# Nanobody substitutions against a bacterial plasmid stabilization protein

The target is a bacterial plasmid stabilization protein: MTIFYEERFEFDISEVVEYISEDSRAKGKKFAREIRQAILKIPAFPYKHRQSIYFKDDTIRDLIYKGYVIAYMIDEESESITILGMIKYKEKW

The starting nanobody binder, numbered sequentially like the target, is: QVQLVESGGGLVQVGGSLRLSCVVSGSDGSFIIIGWYRQAPGKRREMVADIMGPISASYAGSVKGRFTISRDNAKKTSYLQMNNVKPEDTGVYYCRLFQKKTYWGQGTQVTVSS

Co-folded model of the target and the binder:
């Protein structure tokens, strides 16, 4: 499966990394690397992560990492995964 | 065929307000991501605001606290409320929809004058 990154996701991760980097540039870079590594594991088991609580669509999943939600969409017809965005995890929306 | 039509652009004085609208036709699904980008002459297009899912809004730092994005699913419409506008807000504002693929509107000109 091919991974595509939405512009919203690229914006979100940049904002989070900048926030973390105000404390430590090294922690910001490590966080970005870890997020992208976690994303690269999605194609092996696309449905491993829970169905998204933000969308009423079984093909949209939530990957949770260190208090952030990364929403992604599975398109089986095109054999692709699109990384939609990243938001701070909240108990409710 | 999915189409996005922006409206509400025009001339606005510094410190004034303007409301942009984007009407989506031809789509039968809920918006996954709908938002606004802008491009000034000689500059690259930049994200202004968008909404992912029901209420996850995100804003460029330059517009936080001044602009508000909203959507009305029943009308298939996104709104950008621009308050306290500045000269640097001048540009062409584009509506963007992601629904399995990306769709763009034709753009609407916003010009901020003193």
């Amino acid at each position: 499966m091919t991974i595509f990154y939405e512009e919203r996701f690229e914006f979100d991760i940049s904002e989070v990394v900048e926030y973390i980097s105000e404390d430590s540039r090294a922690k910001g870079k490590k966080f970005a690397r870890e997020i992208r590594q976690a994303i690269l594991k999605i194609p092996a088991f696309p449905y491993k992560h829970r169905q998204s609580i933000y969308f009423k669509d079984d093909t949209i999943r939530d990957l949770i990492y260190k208090g952030y939600v990364i929403a992604y969409m599975i398109d089986e017809e095109s054999e692709s995964i699109t990384i939609l965005g990243m938001i701070k995890y909240k108990e409710k929306w | 065929q999915v189409q996005l039509v922006e409206s509400g652009g025009g001339l606005v004085q510094v410190g004034g307000s303007l409301r942009l609208s984007c009407v989506v036709s031809g789509s039968d699904g809920s918006f996954i991501i709908i938002g606004w980008y802008r491009q000034a002459p000689g500059k690259r297009r930049e994200m202004v605001a968008d909404i992912m899912g029901p209420i996850s809004a995100s804003y460029a730092g330059s517009v936080k606290g001044r602009f508000t994005i909203s959507r009305d699913n029943a009308k298939k419409t996104s709104y950008l409320q621009m308050n306290n506008v500045k000269p640097e807000d001048t540009g062409v504002y584009y509506c963007r929809l992601f629904q399995k693929k990306t769709y763009w509107g034709q753009g609407t000109q916003v010009t901020v004058s003193s």

All structures and changes in binding here are computed predictions, not measurements.

## Ser58 to Asn and Arg96 to Asp

Where is this mutant predicted to land relative to the starting design, our first baseline?

Below it. In CDR2, Asn58 keeps serine's contact with target Arg8, adds Phe11 and hydrogen-bonds to Asp12, though binder Ser56 loses a hydrogen bond to Arg8. In CDR3, Asp96 gives up arginine's salt bridge to target Glu6. Putting an acid near that glutamate may outweigh the gains.

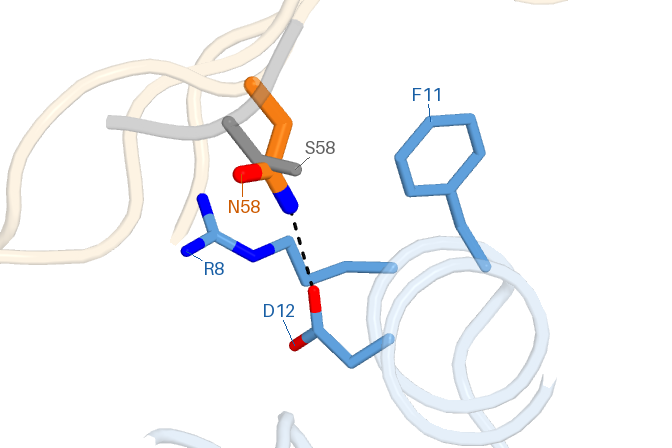
Ser58 to Asn beside target Arg8, Phe11 and Asp12, with the old side chain gray, the new one orange and the target's residues blue. The close-ups each come from a single predicted structure, whose polar contacts are dashed; only those that persist from model to model count as bonds in the text.

## Ser58 to Ala and Lys100 to Arg

Weaker or stronger in the prediction: the binder with this pair?

Stronger, and it becomes the baseline. Ala58 extends serine's packing on target Arg8 to Phe11, a natural partner for a methyl group. In CDR3, Arg100 trades lysine's contact with target Met73 for salt bridges to Asp75 and Glu77. Either substitution could be responsible.

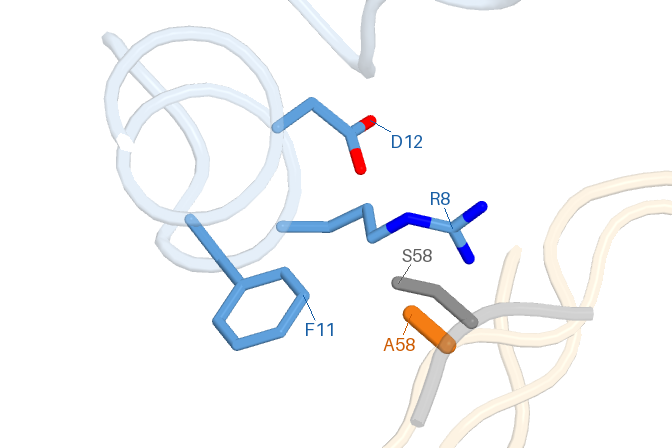
Ser58 to Ala, with target Arg8, Phe11 and Asp12.

## Gly53 to Met and Ser56 to Glu

Suppose someone makes these two CDR2 substitutions. Is that a predicted upgrade?

No, a downgrade. Glu56 forms a salt bridge with target Lys90 but loses serine's hydrogen bonds to Arg8. Glycine only grazes target Phe55, and the much larger Met53 merely grazes it and Tyr54, so the added bulk seems to buy little.

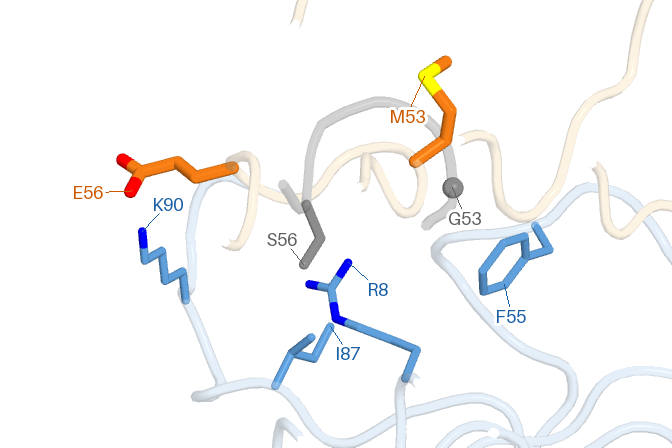
Ser56 to Glu and Gly53 to Met, with target Arg8, Phe55, Ile87 and Lys90.

## Ser56 to Pro

Is this mutant modelled to bind more tightly or more loosely than the baseline?

Neither; it comes out about level, and the baseline stays. Proline loses serine's hydrogen bonds to target Arg8 and rests against Trp93, while binder Ile55 picks up target Ile87. The new nonpolar contacts may offset the lost polar ones.

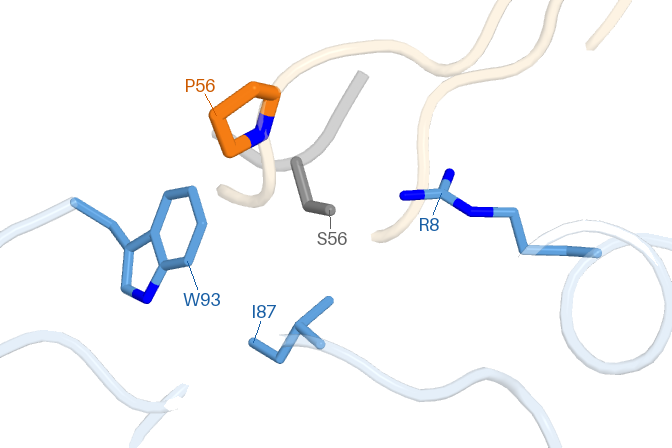
Ser56 to Pro, with target Arg8, Ile87 and Trp93.

## Ile55 to Ala and Ser56 to Pro

Should I expect these together to boost binding?

Yes, a boost is predicted, and both are carried forward. Ala55 nestles against target Ile87, where the baseline's isoleucine has no lasting contact. Pro56 meets target Trp93 and this time preserves the backbone hydrogen bond to Arg8. Since proline alone is neutral, alanine makes the difference in this pairing, perhaps by letting CDR2 settle closer.

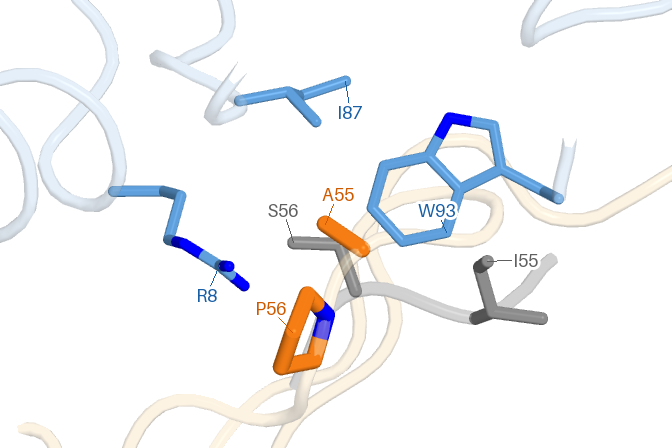
Ser56 to Pro and Ile55 to Ala, with target Arg8, Ile87 and Trp93.

## Ala55 to Val and Arg96 to Ile

Where does the prediction place this mutant relative to the baseline?

Below it. Val55 touches target Ile87 just as alanine does, but uncharged Ile96 cannot keep the salt bridge to Glu6. Binder Thr102 gains a hydrogen bond to that glutamate, while Tyr37 and Pro56 lose theirs to target Glu7 and Arg8. The net loss of polar contacts is a plausible cause.

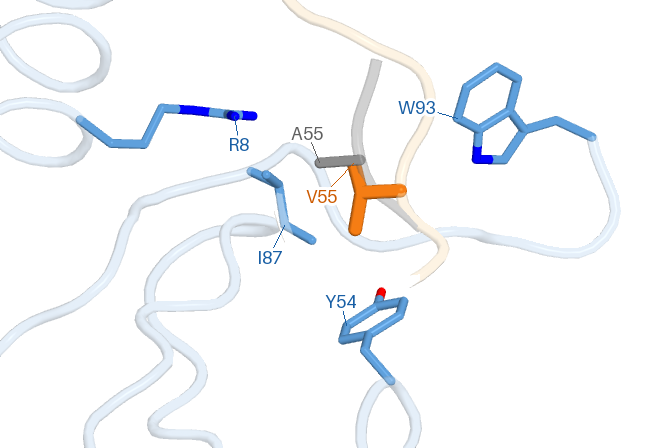
Ala55 to Val, with target Arg8, Tyr54, Ile87 and Trp93.

## Met52 to Trp and Ala58 to Ser

Is predicted binding weaker or stronger with these CDR2 substitutions?

Far weaker. Met52 lies against target Arg8, Phe55, Leu84, Gly85 and Ile87; tryptophan loses Leu84 and adds Ala71 and Met86. Ser58 keeps alanine's partners, target Arg8 and Phe11. A rigid ring may fit poorly where flexible methionine adapts, although the serine could share the blame.

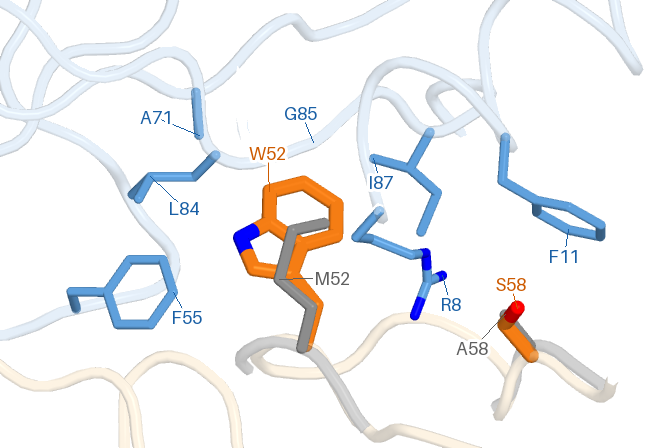
Met52 to Trp and Ala58 to Ser, with target Arg8, Phe11, Phe55, Ala71, Leu84, Gly85 and Ile87.

## Ala55 to Arg

Suppose arginine goes in here. Would the prediction count that as an upgrade?

No, a large downgrade. Arg55 keeps alanine's contact with target Ile87, reaches Trp93, forms a salt bridge with Asp12 and hydrogen-bonds to the Met86 backbone. But it also brings positive charge close to target Arg8, and binder Met52 loses Ile87. Repulsion and crowding probably outweigh the new bonds.

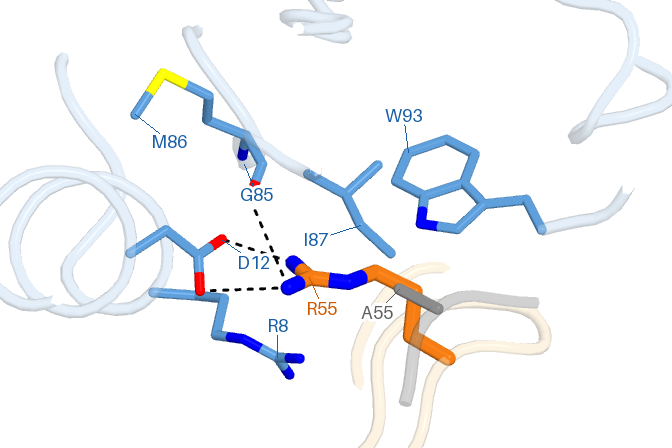
Ala55 to Arg, with target Arg8, Asp12, Gly85, Met86, Ile87 and Trp93.

## Pro54 to Asp

Could you tell me whether this mutant is expected to bind more tightly or more loosely?

More tightly, making it the new baseline. Proline packs against target Tyr54 and Trp93. Aspartate gives up Trp93 but adds a backbone-to-backbone hydrogen bond with Tyr54, which binder Ala55 now touches too. Unlike proline, it has a backbone NH to donate, so the gain may owe more to the main chain than to charge.

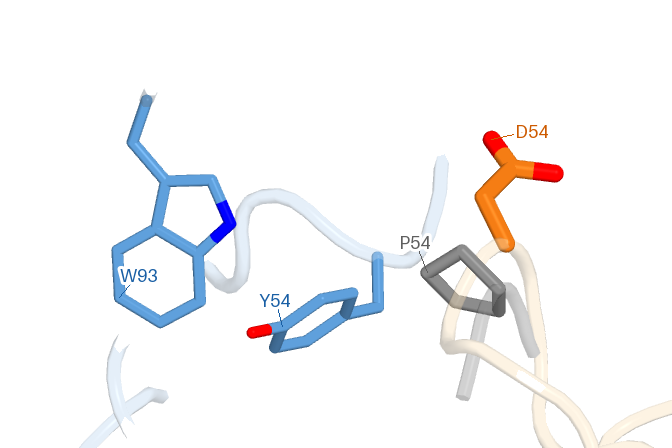
Pro54 to Asp, with target Tyr54 and Trp93.

## Pro56 to Asn and Arg96 to His

Should I expect a boost from this pair?

No, expect a decline. Asn56 leans on target Trp93, whereas this baseline's proline only brushes Arg8 and Ile87. His96 reduces the salt bridge with target Glu6 to a hydrogen bond. Mostly uncharged histidine is probably a poorer partner for the acid, even with binder Thr102 also bonding to it.

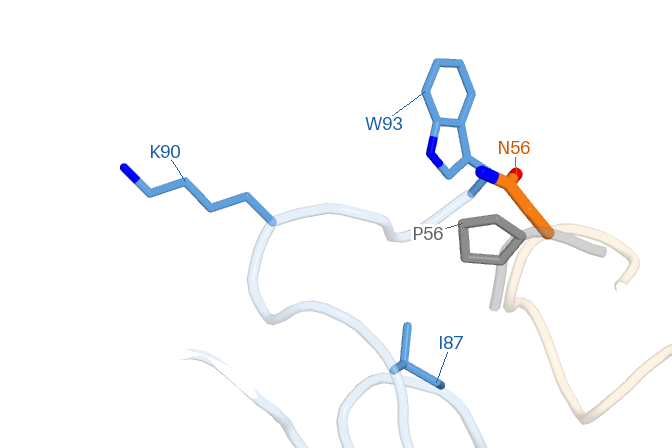
Pro56 to Asn, with target Ile87, Lys90 and Trp93.

## Asp28 to Asn

Where does this mutant land in the predictions?

On par with the baseline, which stays. Neither side chain at this CDR1 position makes sustained contact with the target, so removing the charge apparently matters little.

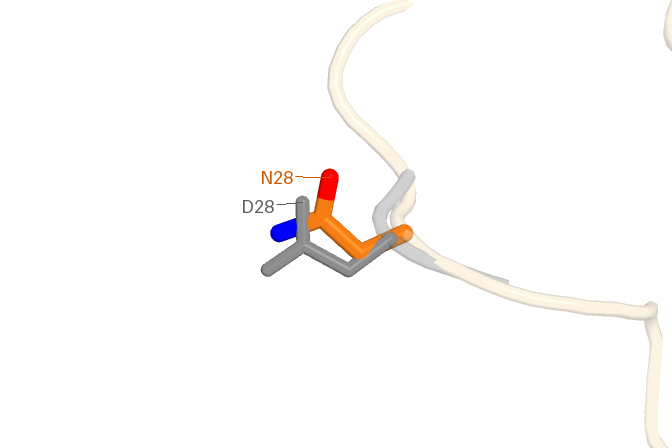
Asp28 to Asn, with no target residue near enough to draw.

## Phe98 to Lys and Thr102 to Lys

Weaker or stronger, as modelled: the binder with two new lysines in CDR3?

Neither, so they are not kept. Phe98 covers target Glu6, Met73, Thr82 and Leu84, while Lys98 retains only Glu6. Lys102 packs against that glutamate, which threonine hardly reaches. Extra positive charge near the acid may compensate for the lost packing, though neither lysine forms a salt bridge.

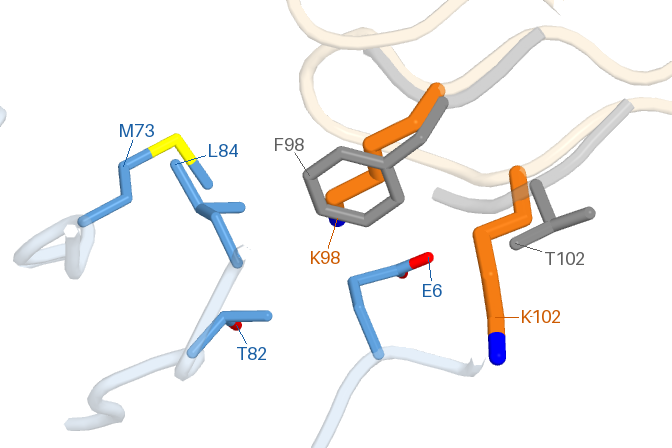
Phe98 to Lys and Thr102 to Lys, with target Glu6, Met73, Thr82 and Leu84.

## Asp54 to Phe and Ala58 to Glu

Suppose both enter CDR2. Is the computed result an upgrade?

No, a downgrade. Binder Phe54 keeps the backbone hydrogen bond with target Tyr54 and spreads onto Phe55 and Lys56. Glu58 still touches target Arg8, as alanine does, but sits close to the similarly charged Asp12. That repulsion is a likely cost, though the pairing leaves phenylalanine's own effect unknown.

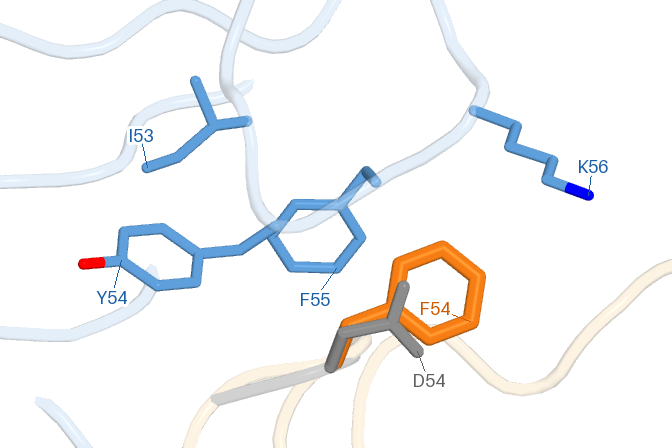
Asp54 to Phe, with target Ile53, Tyr54, Phe55 and Lys56.

## Ile33 to Tyr

Does the prediction have this CDR1 mutant binding more tightly or more loosely?

More loosely. Tyrosine retains isoleucine's contacts with target Glu6, Arg8 and Leu84 and adds a hydrogen bond to the Leu84 backbone. However, binder Phe98 loses target Thr82 and Leu84, suggesting that the larger ring crowds its neighbor.

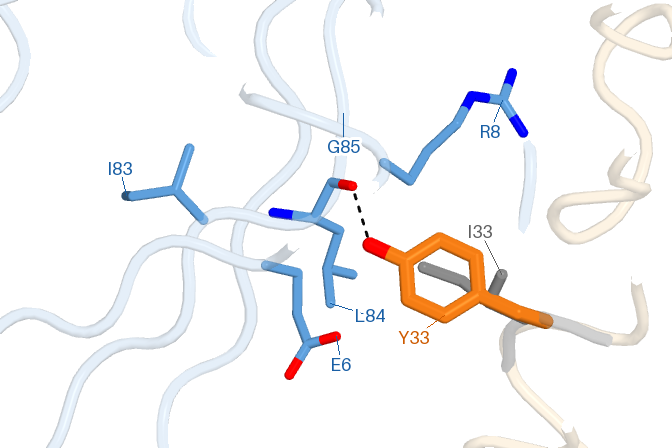
Ile33 to Tyr, with target Glu6, Arg8, Ile83, Leu84 and Gly85.

## Ser30 to Pro and Thr102 to Val

Should I expect these substitutions to boost binding?

Yes, a boost is expected, and both join the baseline. Neither serine nor proline at CDR1 position 30 holds a target contact, and Val102, like threonine, only skims target Glu6. Binder Arg96 gains packing against target Glu7, but the contacts explain little. Proline may help by stiffening its loop.

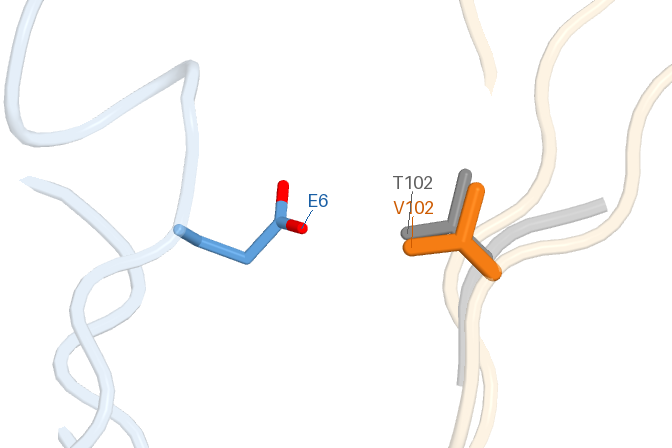
Thr102 to Val, with target Glu6.

## Pro56 to Ala and Phe98 to Leu

Where is this mutant predicted to land relative to the baseline?

Below it. Ala56 lacks the backbone hydrogen bond that proline makes to target Arg8 in this baseline. Leu98 keeps target Glu6 but loses Met73, Thr82 and Leu84, and binder Arg96 slips off Glu7. Lys98 sheds the same packing without a net penalty in its own pairing, so the ring's loss may be only part of the cause.

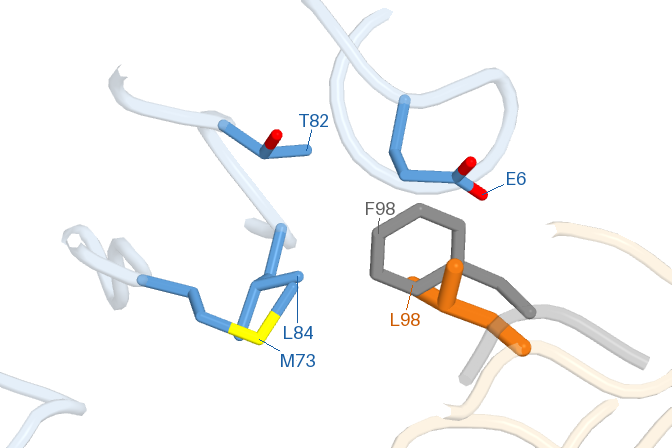
Phe98 to Leu, with target Glu6, Met73, Thr82 and Leu84.

## What this target wants from a binder

The best design carries Pro30, Asp54, Ala55, Pro56, Ala58, Arg100 and Val102. It is predicted to bind far better than the start, with a confidently modelled interface.

Its sequence is: QVQLVESGGGLVQVGGSLRLSCVVSGSDGPFIIIGWYRQAPGKRREMVADIMGDAPAAYAGSVKGRFTISRDNAKKTSYLQMNNVKPEDTGVYYCRLFQRKVYWGQGTQVTVSS

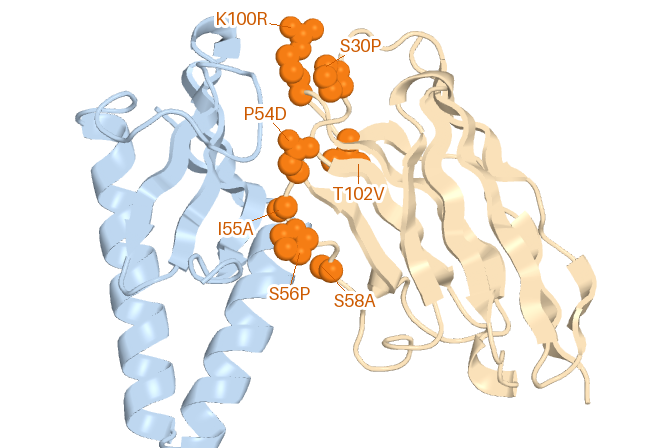
The final complex, with the target pale blue, the binder pale orange and the side chains that differ from the start as orange spheres.

The predictions favor opposite charges for target Arg8 and Glu6, supplied by binder Asp50 and Arg96. Every mutant replacing Arg96 fares worse, though each carries a second substitution. Arg100 arrives in an improved mutant, but its salt bridges do not persist in the final model.

Nonpolar side chains carry much of the remaining interface. Binder Ile32, Ile33, Met52 and Phe98 surround target Leu84, and Met47 and Ala58 meet target Phe11. In CDR2, the predictions favor a small residue at 55 against target Ile87, Pro56 beside it, and a residue at 54 whose backbone can bond with target Tyr54.

They disfavor bulk at binder positions 33 and 55, and probably 52, along with positive charge near target Arg8 and, less certainly, acids near Glu6 or Asp12. A new hydrogen bond or salt bridge seems a poor trade when it disturbs the fit around it.